Researcher: A methionine just before the end of the chain offers a flexible, greasy side chain at one edge of this site. The target is CsoR, a copper-sensing transcriptional repressor from Bacillota.

Its sequence is MHQCEVRHKKRTADEQKKLVTRLKRIEGQVRGIQKMVEDDLYCPDILVQVSAVTSALNSFNKELLACHIRDCVATDIRQGKDESIDELVTVLQKLMK

The starting minibinder is DEEERIERVADRFDPRDMQDALRRYLRRAVRIFRNRHQGGHHGSRRLIRPLRLFKKALKKKKKKASDKLKTFISFIIEIIEVLIDLLAA

Backbone model:
């Protein structure tokens, strides 16, 4: 343990539940893909399911970012702080790559 | 003028120009709230209208965008909606 502090974000119980529920669904989808591979199912059928998981993860990323914007960025702006703005724009740049 | 600039940025569809516009609006919002702590009263309405126009132009462009670009535009729209809510409060 060489890091004494980990960055934390407080979420409402509803926000946390939505995020975790999405991840549980994605986890099930990945386990389904694992079973398809173990059962030697047709490769294009597996690839379709992989594409569905990729889309589900992108949707999770959107929800996670929306929570961050509403809670952290809005709070900083309301307090007259601009510290999170550059980070937010940097994240948007990375999403386009 | 600012309305034409907003429509041109959305029409040209350059993600860097969209990000630059968003960064400028975010910094203007910070200045408005910082000035409120110093007793300032003006600016919120002057920023809300351009933000609504930007949102409208982005929604129109989103309809014709690729899936990846739709995702990017959706993030920008979400940020604009949060800004409008903050400024209107």
């Amino acid at each position: 343990m060489h890091q004494c502090e980990v960055r934390h974000k407080k979420r409402t119980a509803d926000e946390q539940k939505k995020l975790v529920t999405r991840l549980k669904r994605i986890e099930g989808q990945v386990r389904g893909i694992q079973k398809m591979v173990e059962d030697d199912l047709y490769c294009p059928d597996i690839l379709v399911q992989v594409s569905a998981v990729t889309s589900a993860l992108n949707s999770f990323n959107k929800e996670l970012l929306a929570c961050h914007i509403r809670d952290c960025v809005a709070t900083d702006i309301r307090q007259g702080k601009d510290e999170s703005i550059d980070e937010l724009v940097t994240v948007l740049q990375k999403l386009m790559k | 003028d600012e309305e034409e600039r907003i429509e041109r940025v959305a029409d040209r569809f350059d993600p860097r120009d969209m990000q630059d516009a968003l960064r400028r609006y975010l910094r203007r919002a910070v200045r408005i709230f910082r000035n409120r702590h110093q007793g300032g009263h003006h600016g919120s309405r002057r920023l809300i209208r351009p933000l609504r126009l930007f949102k409208k132009a982005l929604k129109k462009k989103k309809k014709k965008a690729s899936d990846k670009l739709k995702t990017f535009i959706s993030f920008i729209i979400e940020i604009i909606e949060v800004l409008i809510d903050l400024l209107a409060a």

Modeller: Helices 2 and 4 of the binder lie over a hydrophobic patch bordered by charged residues. All structures here are computed, and each sequence change is judged from a predicted interface, with nothing measured.

Researcher: The opening round makes the replacements F33Y, K68R and F75R. Binder F33 rests on target I77 and R78, K68 hydrogen-bonds to the target's terminal backbone, and F75 covers target K62, L65, L92 and L95. What happens?

Modeller: Predicted affinity is much lower, and no reliable pose emerges. Putting a charge among three leucines is a plausible cause, though the replacements can't be separated.

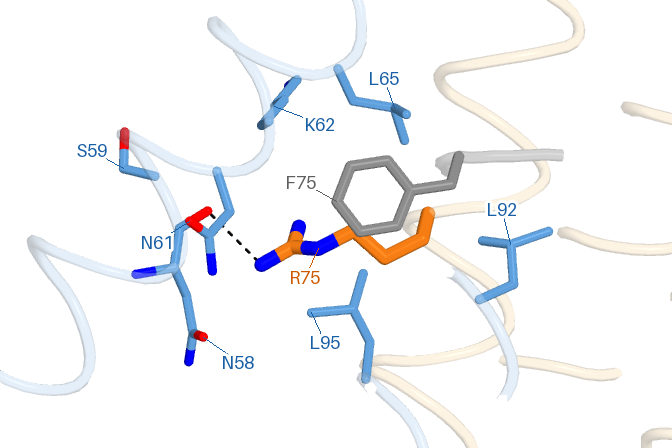
F75R near target K62, L65, L92 and L95, with the old side chain gray, the new one orange and target residues blue. In every panel, a dashed line is a polar contact in that particular model; the description keeps to bonds found in a majority of the models.

Researcher: What about R23T, A29V and L69V? Binder R23 forms a salt bridge with target D86, A29 grazes target I77, and L69 leans on target M96.

Modeller: The calculation disfavors them, and the placement is uncertain. Threonine cannot keep that salt bridge, and beta-branched residues may suit these helices less well.

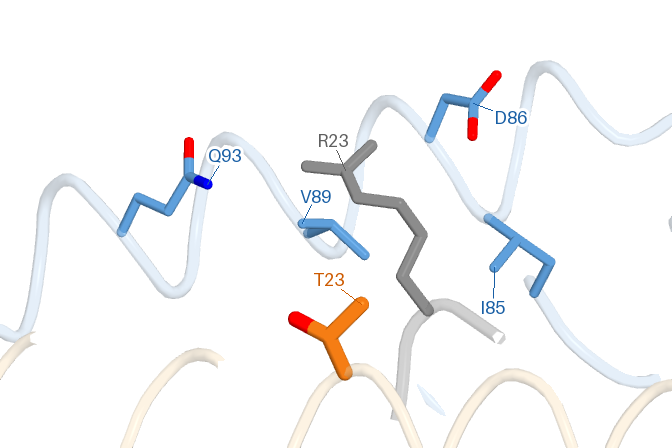
R23T beside target D86 and V89.

Researcher: Take V30N, E78W and L86E. V30 sits against target I77 and the G80 to D82 turn, E78 touches target A66 and pairs with target R70, and L86 meets target A74, I77 and R78.

Modeller: The predicted effect is strongly negative, with no dependable pose. Two hydrophobic side chains become polar while a bulky ring arrives, and any of these could be responsible.

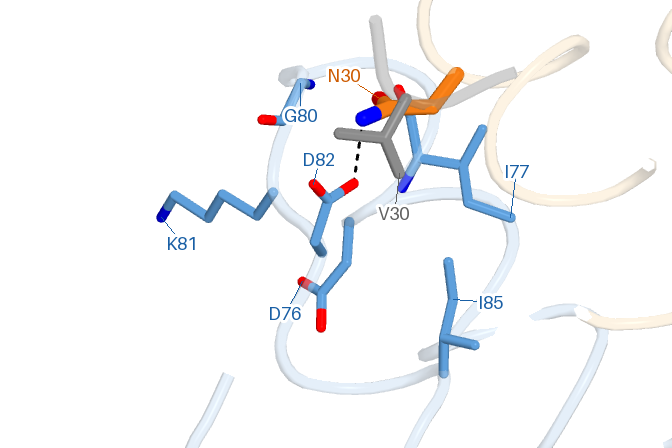
V30N beside target I77, G80, K81 and D82.

Researcher: And Q19L, V30S and F75Y? Q19 touches target V89 and hydrogen-bonds to target Q93, V30 lies at the turn, and F75 covers the leucines.

Modeller: This set is favored by the calculation and becomes the working design. L19 contacts target L92 and Q93, and S30 hydrogen-bonds to the backbone of target G80 and K81. Y75 keeps the ring's packing and adds a hydrogen bond to target N61, while binder T71 shifts from target K62 to N58. Serine and tyrosine seem suited to the patch's polar edges, but credit belongs to the set.

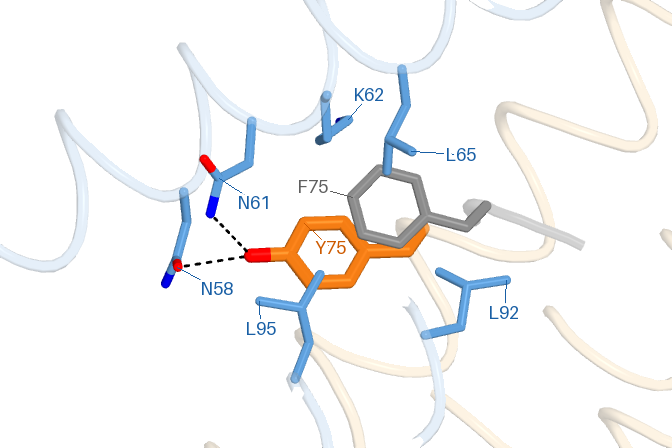
F75Y among target N61, K62, L65, L92 and L95.

Researcher: How do L22A, L26D and L86Y fare? L22 brushes target L92, L26 rests on target I85, and L86 still meets target A74, I77 and R78.

Modeller: They are predicted to be very harmful, and the binder has no trustworthy placement. Aspartate against an isoleucine is probably costly, and tyrosine may crowd its neighbors.

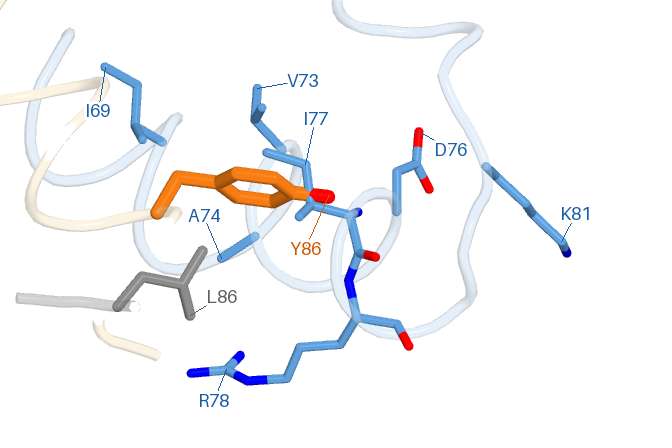
L86Y, laid onto the earlier design's pose, near target A74, I77 and R78.

Researcher: Next are E78L and L86V. Binder E78 now touches only target A66, and L86 is as before.

Modeller: Predicted affinity is higher, so both enter the working design. L78 reaches target L65, A66 and I69, while V86 keeps target A74 and R78 but gives up I77. Leucine plausibly suits that nonpolar stretch better than glutamate, although neither replacement appears alone.

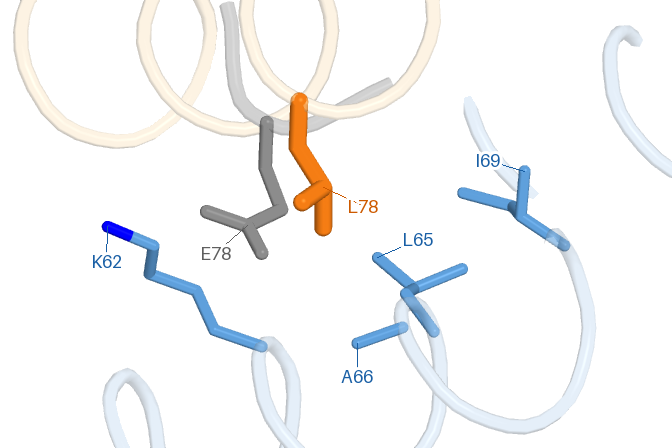
E78L beside target L65, A66 and I69.

Researcher: What of T71V, I79T and D85E? T71 touches target N58, I79 contacts target I69, L88 and L92, and binder D85 has no lasting partner.

Modeller: The predicted effect is positive, and all three are carried forward. V71 stays on target N58, T79 retains only target I69, and E85 forms a salt bridge with target R70. Glutamate's extra reach may outweigh the lost packing.

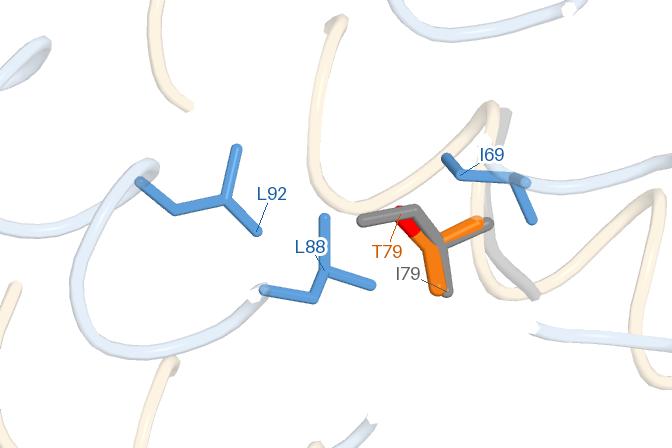
I79T near target I69, L88 and L92.

Researcher: Consider K68W and E85W. K68 lies against target K97 and hydrogen-bonds to its backbone, and E85 pairs with target R70.

Modeller: The calculation strongly disfavors the pair and settles on no pose. Tryptophan cannot form a salt bridge, and both rim positions likely prefer flexible, charged side chains.

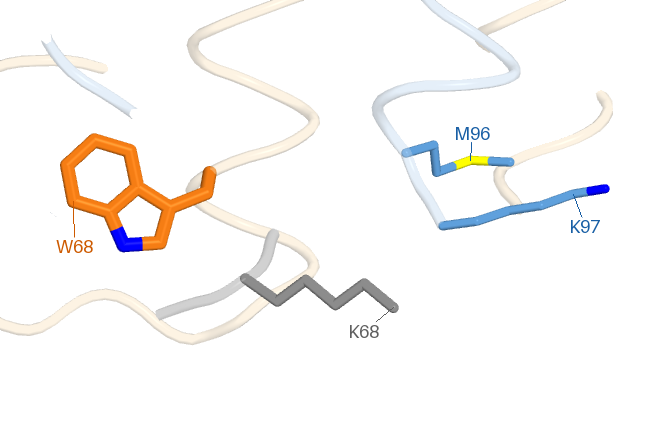
K68W, laid onto the earlier design's pose, beside target M96 and K97.

Researcher: Now A29Q, V71A and L78F. A29 grazes target I77, V71 touches target N58, and L78 sits on target L65, A66 and I69.

Modeller: Predicted affinity is far lower. Q29 and A71 have no stable partners, and F78 lies on target K62 and A66, leaving L65 and I69. Contacts shift elsewhere too, with binder P15 losing target M96. The ring may fit poorly where leucine sat.

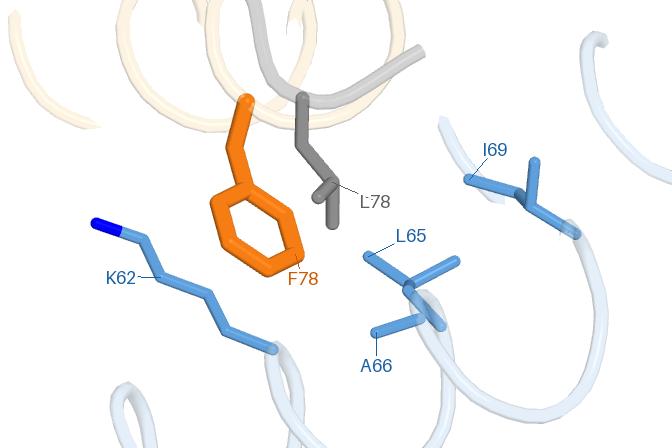
L78F near target K62, L65, A66 and I69.

Researcher: What about S30D with F33Y? S30 now touches target G80 and hydrogen-bonds to target D82, while F33 rests on target I77 and R78.

Modeller: Together they are predicted to be very harmful. Y33 keeps the same partners, but D30 only skims the turn, and binder K68 loses its hydrogen bond. Repulsion from target D82 is a reasonable guess, without clearing the tyrosine.

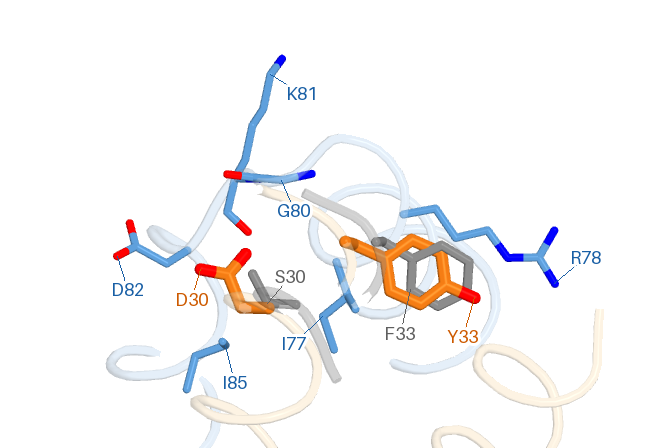
S30D and F33Y near target I77, R78, G80 and D82.

Researcher: And R23S, L26A and S30H? R23 pairs with target D86 and touches V89, L26 rests on target I85, and S30 bonds to target D82.

Modeller: There is a large negative predicted effect. S23 loses the salt bridge, though A26 still touches target I85. H30 hydrogen-bonds to the backbone of target G80, while binder R34 loses its own bond there. Histidine may simply displace an existing interaction.

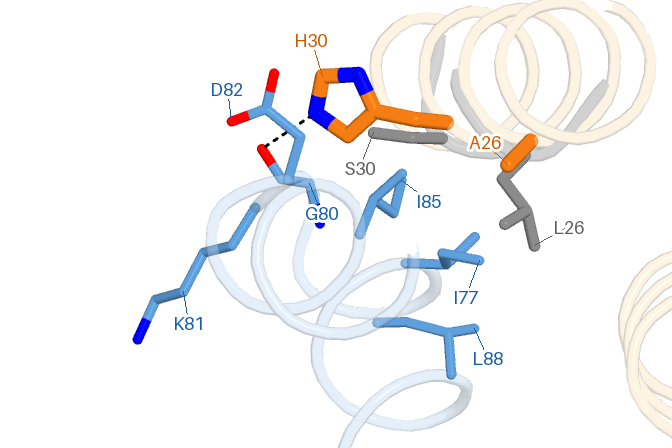
S30H and L26A near target G80, K81, D82 and I85.

Researcher: Take A29Y and E85N. A29 scarcely reaches target I77, and E85 pairs with target R70.

Modeller: These are disfavored by the calculation. Y29 does pack against target I77, and binder Y75 gains hydrogen bonds, but N85 has no steady partner and binder L78 slips off target A66 and I69. The gains apparently don't repay the lost salt bridge and packing.

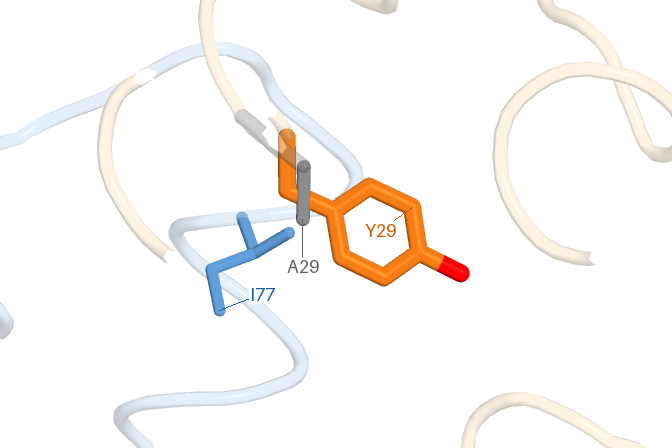
A29Y beside target I77.

Researcher: How about R23E, Y75W and E85A? R23 and E85 pair with target D86 and R70 respectively, and Y75 covers target N61, K62 and the leucines.

Modeller: Predicted affinity is much lower. Both salt bridges vanish, and E23 puts an acid near the target's D86. W75 keeps everything but target K62, so the charge changes look the likelier cause.

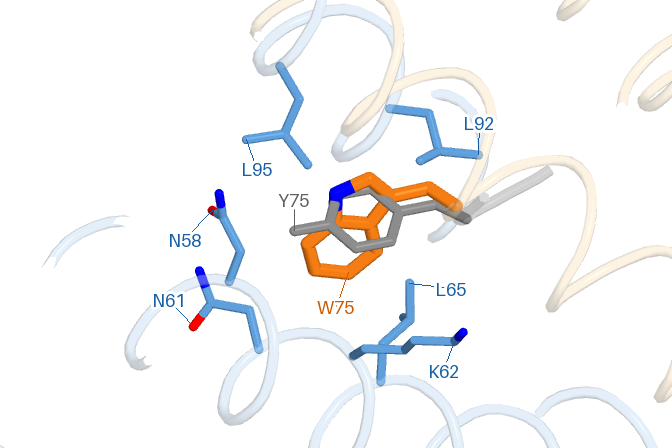
Y75W among target N61, K62, L65, L92 and L95.

Researcher: Then F33Y, R34L and Y75T? F33 lies on target I77 and R78, R34 bonds to target G80's backbone and pairs with D82, and Y75 covers the leucines.

Modeller: The set is strongly disfavored by the calculation, with no credible pose. Leucine cannot make arginine's polar bonds, and threonine is probably too small to replace the ring.

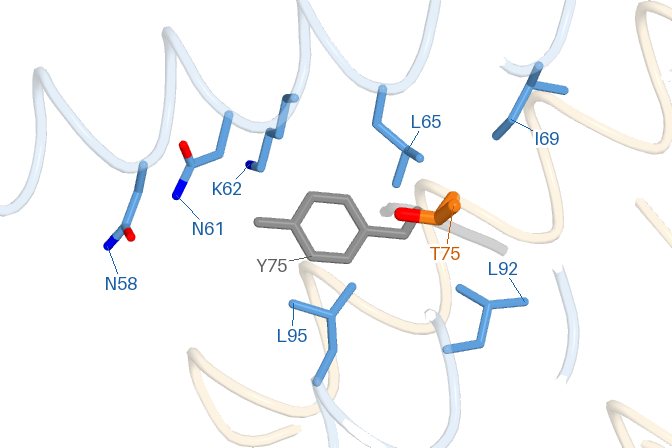
Y75T near target N61, K62, L65, L92 and L95.

Researcher: What do F72M, Y75D and L78A do? F72 touches target L92 and M96, Y75 spans target L65, L92 and L95, and L78 sits on target L65, A66 and I69.

Modeller: They are predicted to be severely harmful. M72 keeps only target M96, D75 just brushes target K62, and A78 has no lasting contact. Much of the hydrophobic patch is uncovered, which likely explains it.

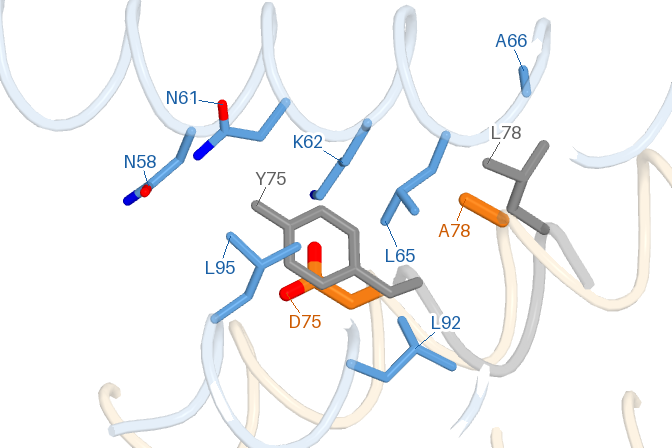
Y75D and L78A near target K62, L65, A66, L92 and L95.

Researcher: And R27P, A29G and S30L? R27 pairs with target D86, A29 grazes target I77, and S30 bonds to target D82.

Modeller: The predicted effect is heavily negative. P27 touches target D82 and I85 without a salt bridge, G29 has no stable contact, and L30 trades its hydrogen bond for target I77. Proline and glycine probably also destabilize helix 2.

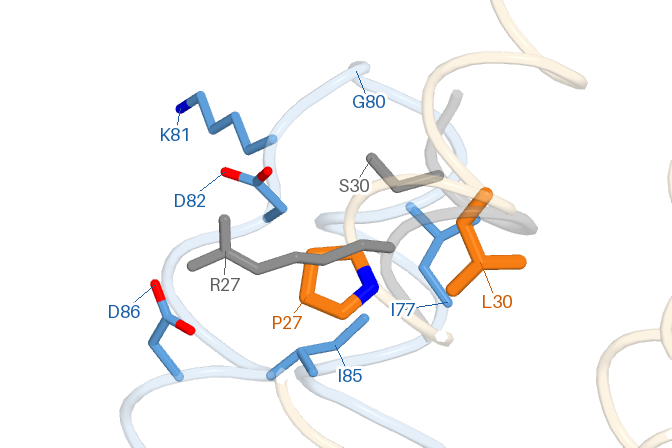
S30L and R27P near target I77, G80, D82 and D86.

Researcher: Which design comes out best overall?

Modeller: The working design carrying Q19L, V30S, T71V, F75Y, E78L, I79T, D85E and L86V. Its predicted affinity is far higher than the start's, and its modelled interface is confident.

Its sequence is DEEERIERVADRFDPRDMLDALRRYLRRASRIFRNRHQGGHHGSRRLIRPLRLFKKALKKKKKKASDKLKVFISYIILTIEVLIEVLAA

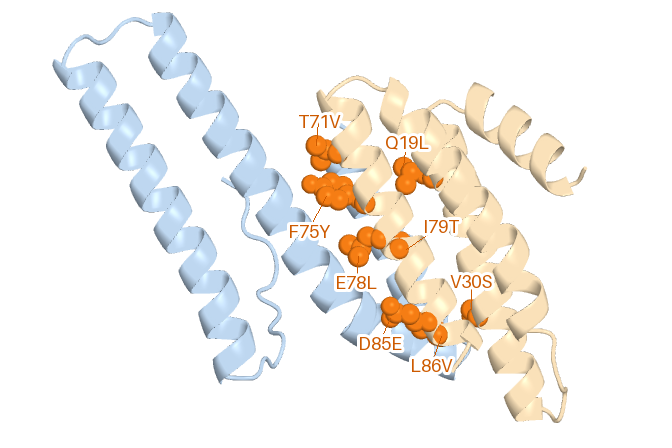
The final complex, with the target pale blue, the binder pale orange and side chains that differ from the start as orange spheres.

Researcher: So what does this target want from a binder?

Modeller: The predictions favor a hydrophobic center with matched charges around it, though replacements come in groups, so individual preferences are inferences. On helix 4, that means F72 against target L92 and M96, an aromatic at 75, here tyrosine, over target L65, L92 and L95, and leucine at 78 on target L65, A66 and I69. On helix 2, L19, L26 and F33 cover target V89, I85 and I77 respectively.

At the rim, they favor arginines at binder 23, 27 and 34 facing target D86 and D82, glutamate at 85 reaching target R70, lysine at 68 by the target's end, and a small, neutral serine at 30 against the turn.

They argue against charged or small residues at binder 75, aromatics or alanine at 78, bulk or an acid at 30, lost salt bridges, and proline or glycine within helix 2.